User: A tryptophan in a loop near the C-terminus marks this site on a zinicin-like metallopeptidase from Actinomycetes. How do changes to an 80-residue minibinder affect its fit there?

Target: MTPHRDRHGRGMRGPLAPPSVPISRTRAEVFDDLVMDAIAHLETRWAAQLENVQIAVEDVPPAYLLDRRAGQPIPLGTATPARGSRPAQIVVYRRPVEARATDLGELGDLVHDVVVEQVADLLGLDPQTVDPDYGWSDEE

Starting binder: PPREGDRISPELREEFLEEVEAMAERLERIIGGRSPEILEEFREKFAAARRSLEGAREAIEEGDARKYRKQARRLRPYLQ

In silico complex, binder last:
């Protein structure tokens, strides 16, 4: 899948960080790691239920989803149940989530809660049932 | 260490302390290996990481496993 950006459709440039910069991972790589960390955490209780679930990260929600949800907040993720030979899928939308966080720690909390929400939606459970720590990030 | 529940039992306290101090050492290696220009450029980022580390230590002293998990989750991205 080719992301669309402000740059001419596809960037011809790789990572811009010089070798001596201490932060060499891209923002997208950091975000992907946070999503996978959240999934790994939930697998301690939900491994069987998550075994065949496809996890994806996209920069923005697709236009059809925004049109379908006109007047509602921008979705932070979606969950789609398995259908036929297609696996269940969870998608997390990076830019809307990043826009809501002020630092990397808050980003990690928010990503965790978004992933819990999508797993809960997929399983038909309340988020607190999926993870008793859900929503804790907002209590400070 | 076991991470479920709301309390840190006395039997598990040492495991939590070992974990938080390992994270502290890793954070200090990350910070200590940087030039002064890099440290100033990312000063607030490192301060946020240190606050989460302190919060995790406080959670252990309070026996509060939920607070610990929250602070550890906030700290982990900085340790990459």
């Amino acid at each position: 899948m080719t992301p669309h950006r402000d740059r001419h459709g596809r960037g011809m440039r790789g990572p811009l960080a010089p070798p001596s910069v201490p932060i060499s991972r891209t923002r997208a790589e950091v975000f992907d790691d946070l999503v996978m960390d959240a999934i790994a955490h939930l697998e301690t209780r939900w491994a069987a239920q998550l075994e065949n679930v496809q996890i994806a990260v996209e920069d923005v929600p697709p236009a059809y989803l925004l049109d379908r949800r006109a007047g509602q907040p921008i979705p932070l993720g979606t969950a789609t149940p398995a259908r036929g030979s297609r696996p269940a899928q969870i998608v997390v939308y990076r830019r809307p989530v990043e826009a809501r966080a002020t630092d990397l720690g808050e980003l990690g909390d928010l990503v965790h809660d978004v992933v819990v929400e999508q797993v809960a939606d997929l399983l038909g459970l309340d988020p607190q049932t999926v993870d008793p720590d859900y929503g804790w990030s907002d209590e400070e | 260490p076991p991470r479920e529940g709301d309390r840190i039992s006395p039997e598990l306290r040492e495991e939590f302390l070992e974990e938080v101090e390992a994270m502290a050492e890793r954070l200090e290696r990350i910070i200590g290996g940087r030039s002064p220009e890099i440290l100033e450029e990312f000063r607030e980022k490192f301060a946020a990481a240190r606050r989460s580390l302190e919060g995790a230590r406080e959670a252990i002293e309070e026996g509060d496993a939920r607070k610990y998990r929250k602070q550890a989750r906030r700290l982990r991205p900085y340790l990459q």

Expert: Every structure and binding effect here is computed, and none is measured. The binder's third helix meets target Trp136, the acidic Asp109 and Asp133, and the hydrophobic Leu34 and Leu104. Its second helix rests against target Ile23.

User: What does R34M do, in a binder loop?

Expert: It is predicted to be harmful. Binder Arg34 only grazes target Pro22, yet the methionine mutant has no reliable placement. That faint contact does not explain the loss.

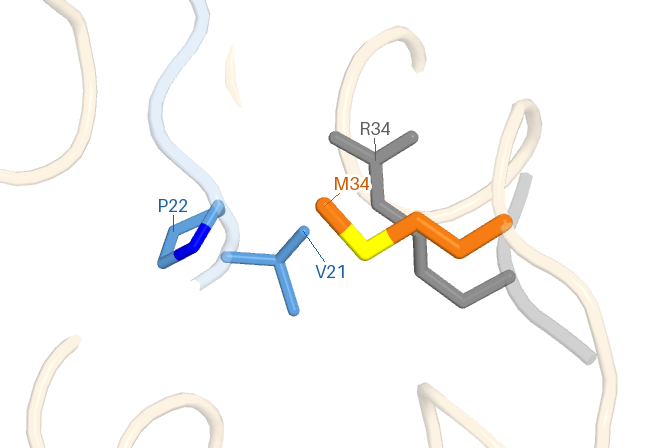
R34M near target Val21 and Pro22, with the old side chain gray, the new one orange and target residues blue. Throughout, dashed lines are the polar contacts of just the one model drawn; the discussion ignores those that don't recur across predictions.

User: And R73I with P77L, in helix 3?

Expert: The pair comes out behind in the prediction. Binder Arg73 lies against target His112, and binder Pro77 against target Leu34 and Leu104. With both replaced, docking becomes uncertain, and neither change can be blamed alone.

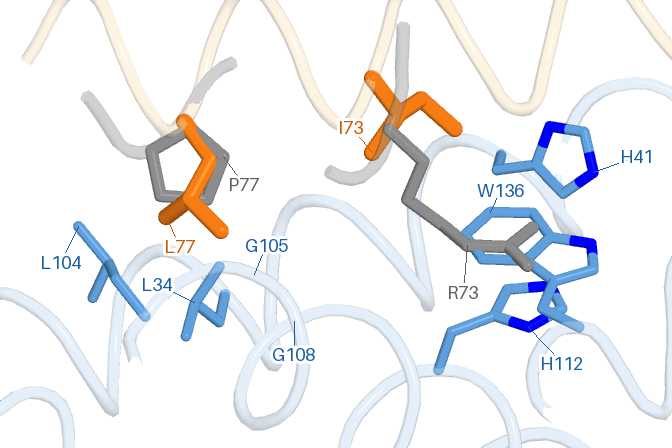
R73I and P77L with target Leu34, Leu104 and His112.

User: What about R69G, in the same helix?

Expert: This is predicted to be harmful. Binder Arg69 forms a salt bridge with target Asp133. Glycine cannot pair with an acid and tends to loosen helices, either of which could account for the unsettled pose.

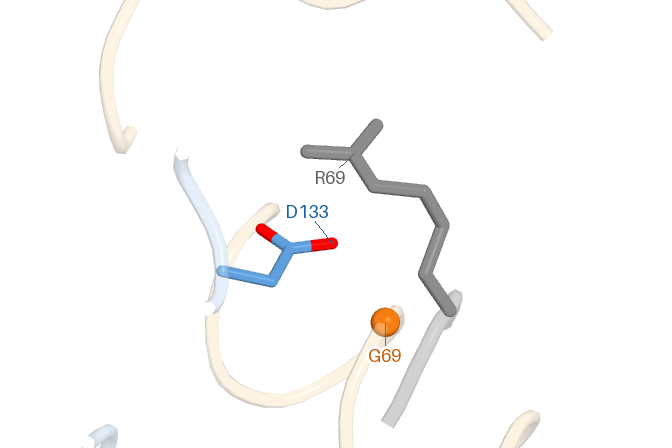
R69G beside target Asp133.

User: How does I38L in helix 2 fare with R73Q?

Expert: In the prediction it comes out behind, with no dependable docking. Binder Ile38 has no lasting target contact, so suspicion falls on losing the arginine at target His112, though this mutant cannot separate the two.

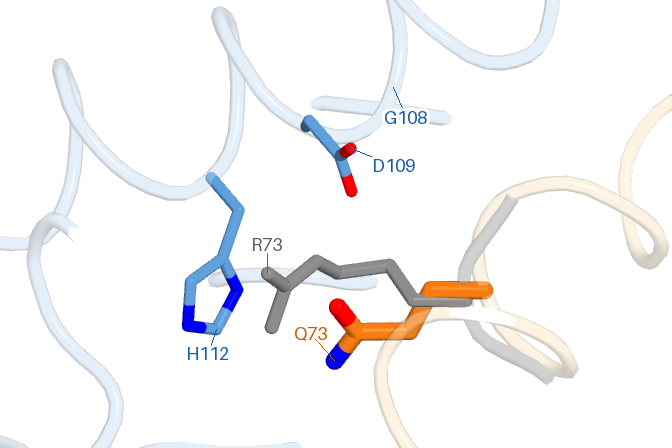
R73Q from the double mutant, near target Asp109 and His112.

User: What happens with K70R, in helix 3?

Expert: It is predicted to be harmless, but brings no gain. Like lysine, arginine leans on target Trp136 and hydrogen-bonds to its backbone. Despite an added salt bridge to target Asp109, the starting design remains the current lead.

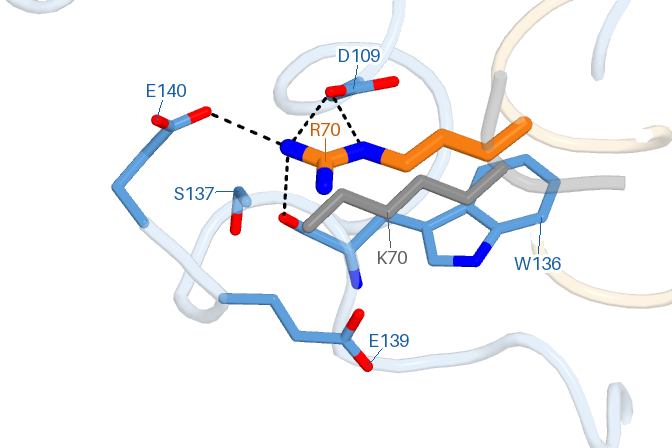
K70R with target Asp109 and Trp136.

User: And R66Q with R73H, both on that helix?

Expert: Together they are predicted to be harmful. Binder Arg66 pairs with target Asp133, hydrogen-bonds to the backbone of target Pro132 and touches target Trp136. The mutant finds no clear pose, perhaps because it sheds positive charge opposite an acidic surface.

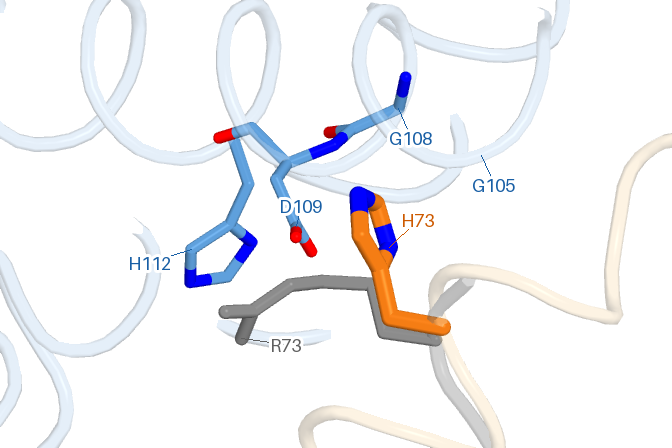
R73H near target Gly108, Asp109 and His112.

User: What of R34A plus I38V?

Expert: This mutant comes out behind in the prediction and cannot be placed reliably. Both side chains shrink, but the originals offer only a brush between binder Arg34 and target Pro22, so the cause is unclear.

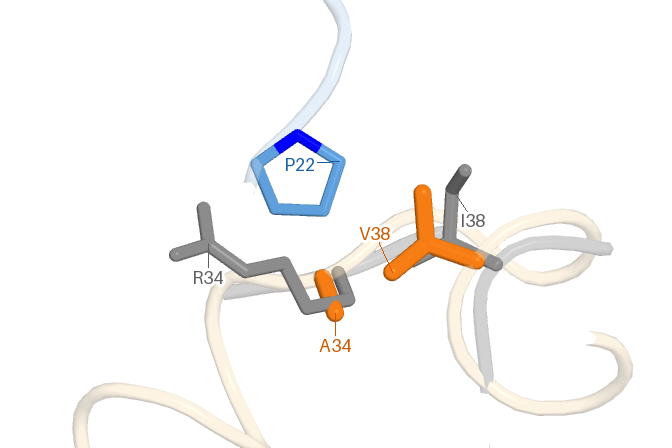
R34A and I38V with target Pro22.

User: What does R73Q do alone?

Expert: It is predicted to be harmful even without I38L, again leaving the pose uncertain. Glutamine is shorter and neutral, which suggests that arginine's reach or charge matters beside target His112. Isoleucine and histidine fit that reading too.

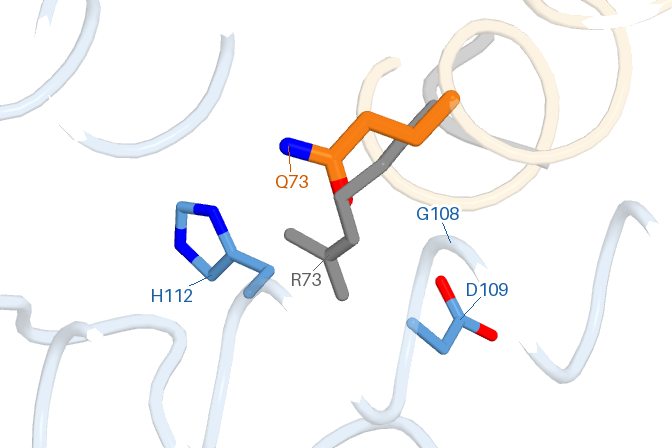
R73Q beside target Gly108, Asp109 and His112.

User: How about E4Q in a loop, with R74K in helix 3?

Expert: The prediction puts them behind, with no settled pose. Binder Glu4 merely skims target Arg45, whereas binder Arg74 lies on target Gly105 and salt-bridges target Asp109. Lysine keeps the charge but may miss arginine's broad, flat tip, although E4Q could also contribute.

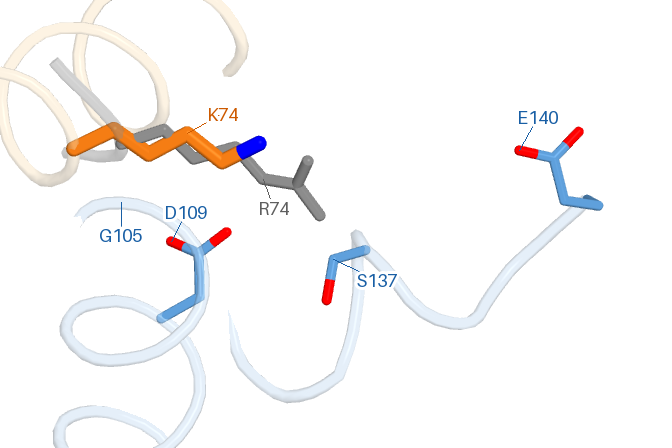
R74K near target Gly105 and Asp109.

User: And D64H, in the loop before helix 3?

Expert: It is predicted to be helpful, and this mutant becomes the current lead. Binder Asp64 has no stable partner, while histidine rests on target Trp136, plausibly because a ring suits the indole better than a carboxylate does. The binder also shifts: its Lys70 gains a salt bridge to target Asp109, its Arg73 reaches target Gly108, and its Phe42 leaves target Ile23.

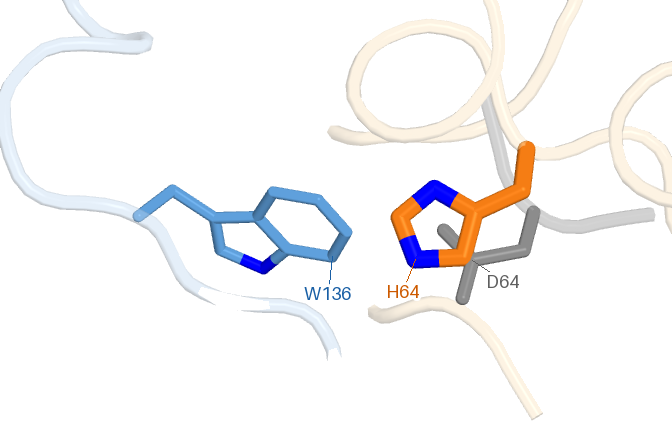
D64H beside target Trp136.

User: With D64H kept, what does R74M do?

Expert: It comes out far behind in the prediction, without a credible pose. Methionine is long but cannot form the salt bridge to target Asp109, so nonpolar contact alone seems insufficient here.

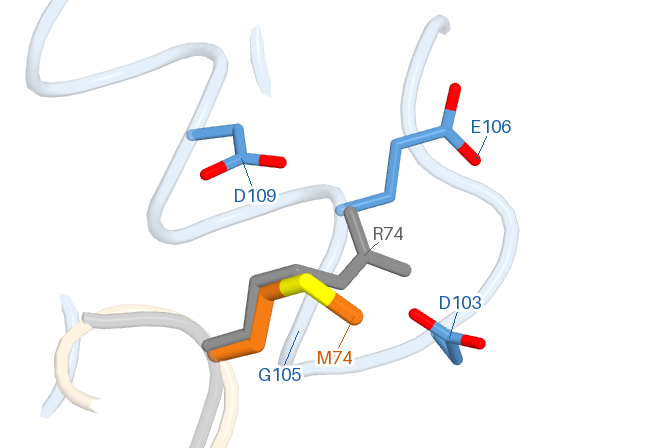
R74M among target Asp103, Gly105, Glu106 and Asp109.

User: What about R66F?

Expert: This is predicted to be very harmful, and the docking is unresolved. Phenylalanine could in principle stack on target Trp136, but it gives up arginine's polar bonds to target Asp133 and the Pro132 backbone, which probably matter more.

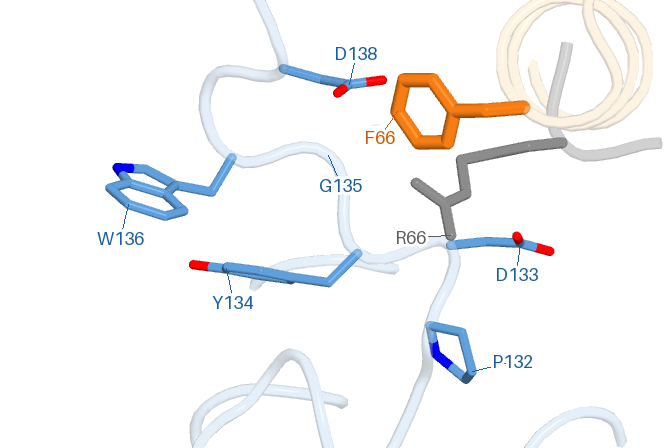
R66F with target Pro132, Asp133 and Trp136.

User: And R76F in helix 3, with Q80S at the binder's tail?

Expert: The mutant falls far behind in the prediction and has no trustworthy placement. Binder Arg76 lacks a consistent contact and binder Gln80 just brushes target Arg25, so the contacts leave this large drop unexplained.

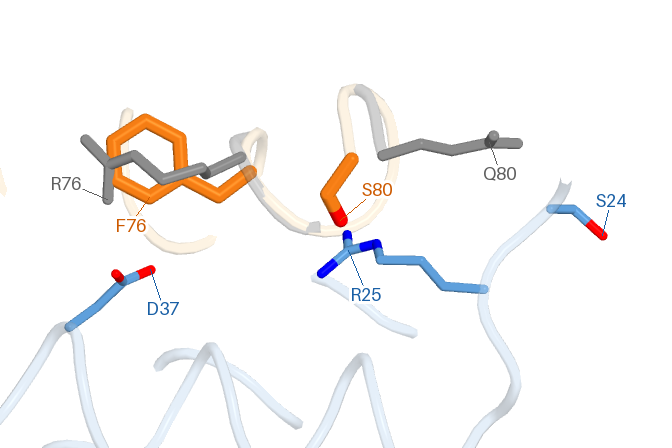
R76F and Q80S with target Ser24, Arg25 and Asp37.

User: How does P77A fare?

Expert: It comes out ahead in the prediction and joins the current lead. Alanine keeps proline's contact with target Leu104 but loses target Leu34. Binder Tyr78 gains a hydrogen bond to target Asp103 and contact with target Gly105, while binder Arg73 leaves target Gly108. Alanine may make a more regular helix. Leucine should too, but it is bulkier and appears only alongside R73I.

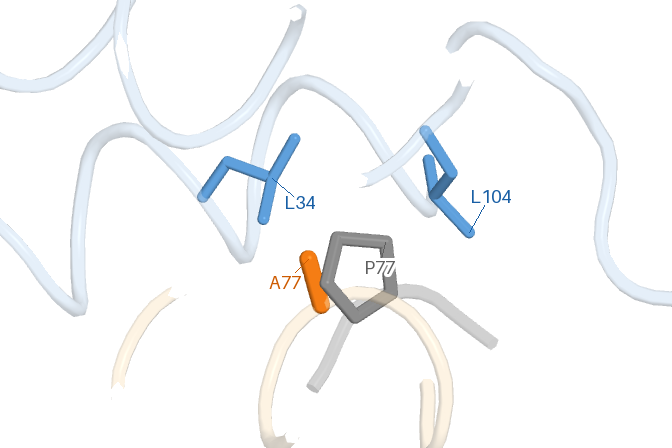
P77A beside target Leu34 and Leu104.

User: What do I38E and S52D do, in helix 2?

Expert: They are predicted to be helpful, and both carry forward. Binder Glu38, like the isoleucine, has no firm contact, and binder Asp52 newly grazes target Gly105. Binder Arg73 gains a hydrogen bond to target His112, while binder Tyr78 loses its bond to target Asp103. These small differences do not clearly explain the gain.

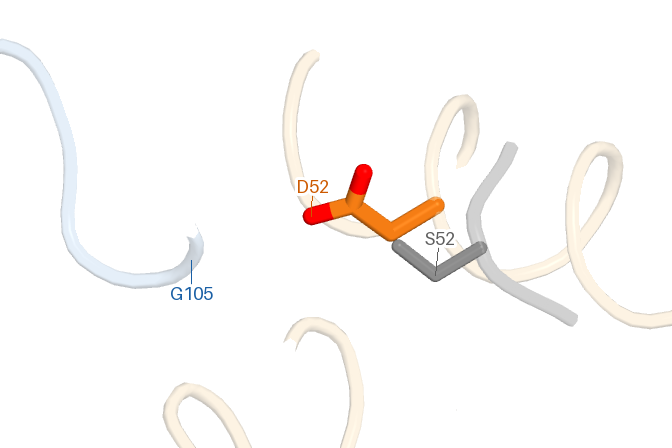
S52D near target Gly105.

User: And F42E with K45L, on the same helix?

Expert: This mutant comes out ahead in the prediction and becomes the current lead. Where binder Phe42 has no regular contact, glutamate lies against target Ile23 and hydrogen-bonds to its backbone. Binder Lys45 hardly reaches target Leu104, whereas leucine settles on target Ser20, Val21 and Pro22. A hydrogen-bond acceptor and a nonpolar neighbor plausibly suit this largely hydrophobic loop, but the credit cannot be divided.

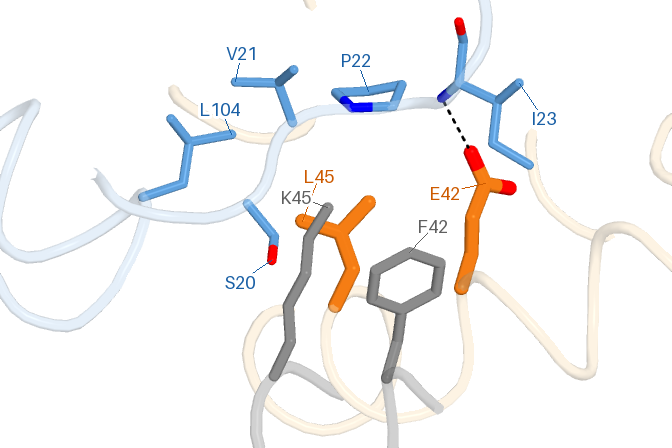
F42E and K45L with target Ser20, Val21, Pro22 and Ile23.

User: Which design is best overall?

Expert: The one combining I38E, F42E, K45L, S52D, D64H and P77A comes out far ahead of the start in the prediction, with a confidently modelled interface.

Its sequence: PPREGDRISPELREEFLEEVEAMAERLERIIGGRSPEELEEERELFAAARRDLEGAREAIEEGHARKYRKQARRLRAYLQ

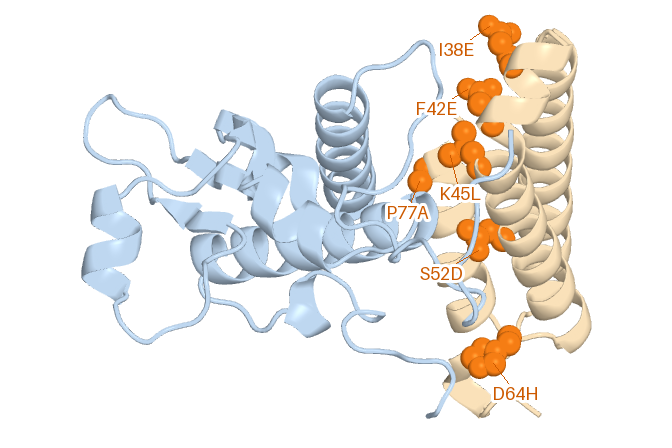
The final complex, with the target pale blue, the binder pale orange and changed side chains as orange spheres.

User: What does this target want from a binder?

Expert: The predictions favor a positively charged helix facing the target's acids. Binder Arg66 and Arg69 pair with target Asp133, and binder Lys70, Arg73 and Arg74 with target Asp109, with Arg74 also reaching target Asp103. Position 70 accepts lysine or arginine. Binder His64, Arg66, Lys67 and Lys70 gather around target Trp136.

Beside that charged core, they favor a small Ala77 and an aromatic Tyr78 on the binder against target Leu104, with binder Gln80 hydrogen-bonding to target Asp37. The target loop from Ser20 to Ile23 takes binder Leu45 and the glutamates at 38, 41 and 42.

The predictions argue against replacing binder arginines 66, 69, 73 or 74. They also caution against treating sparse contact as freedom to change a residue, since mutants lacking binder Arg34, or both Arg76 and Gln80, come out behind too.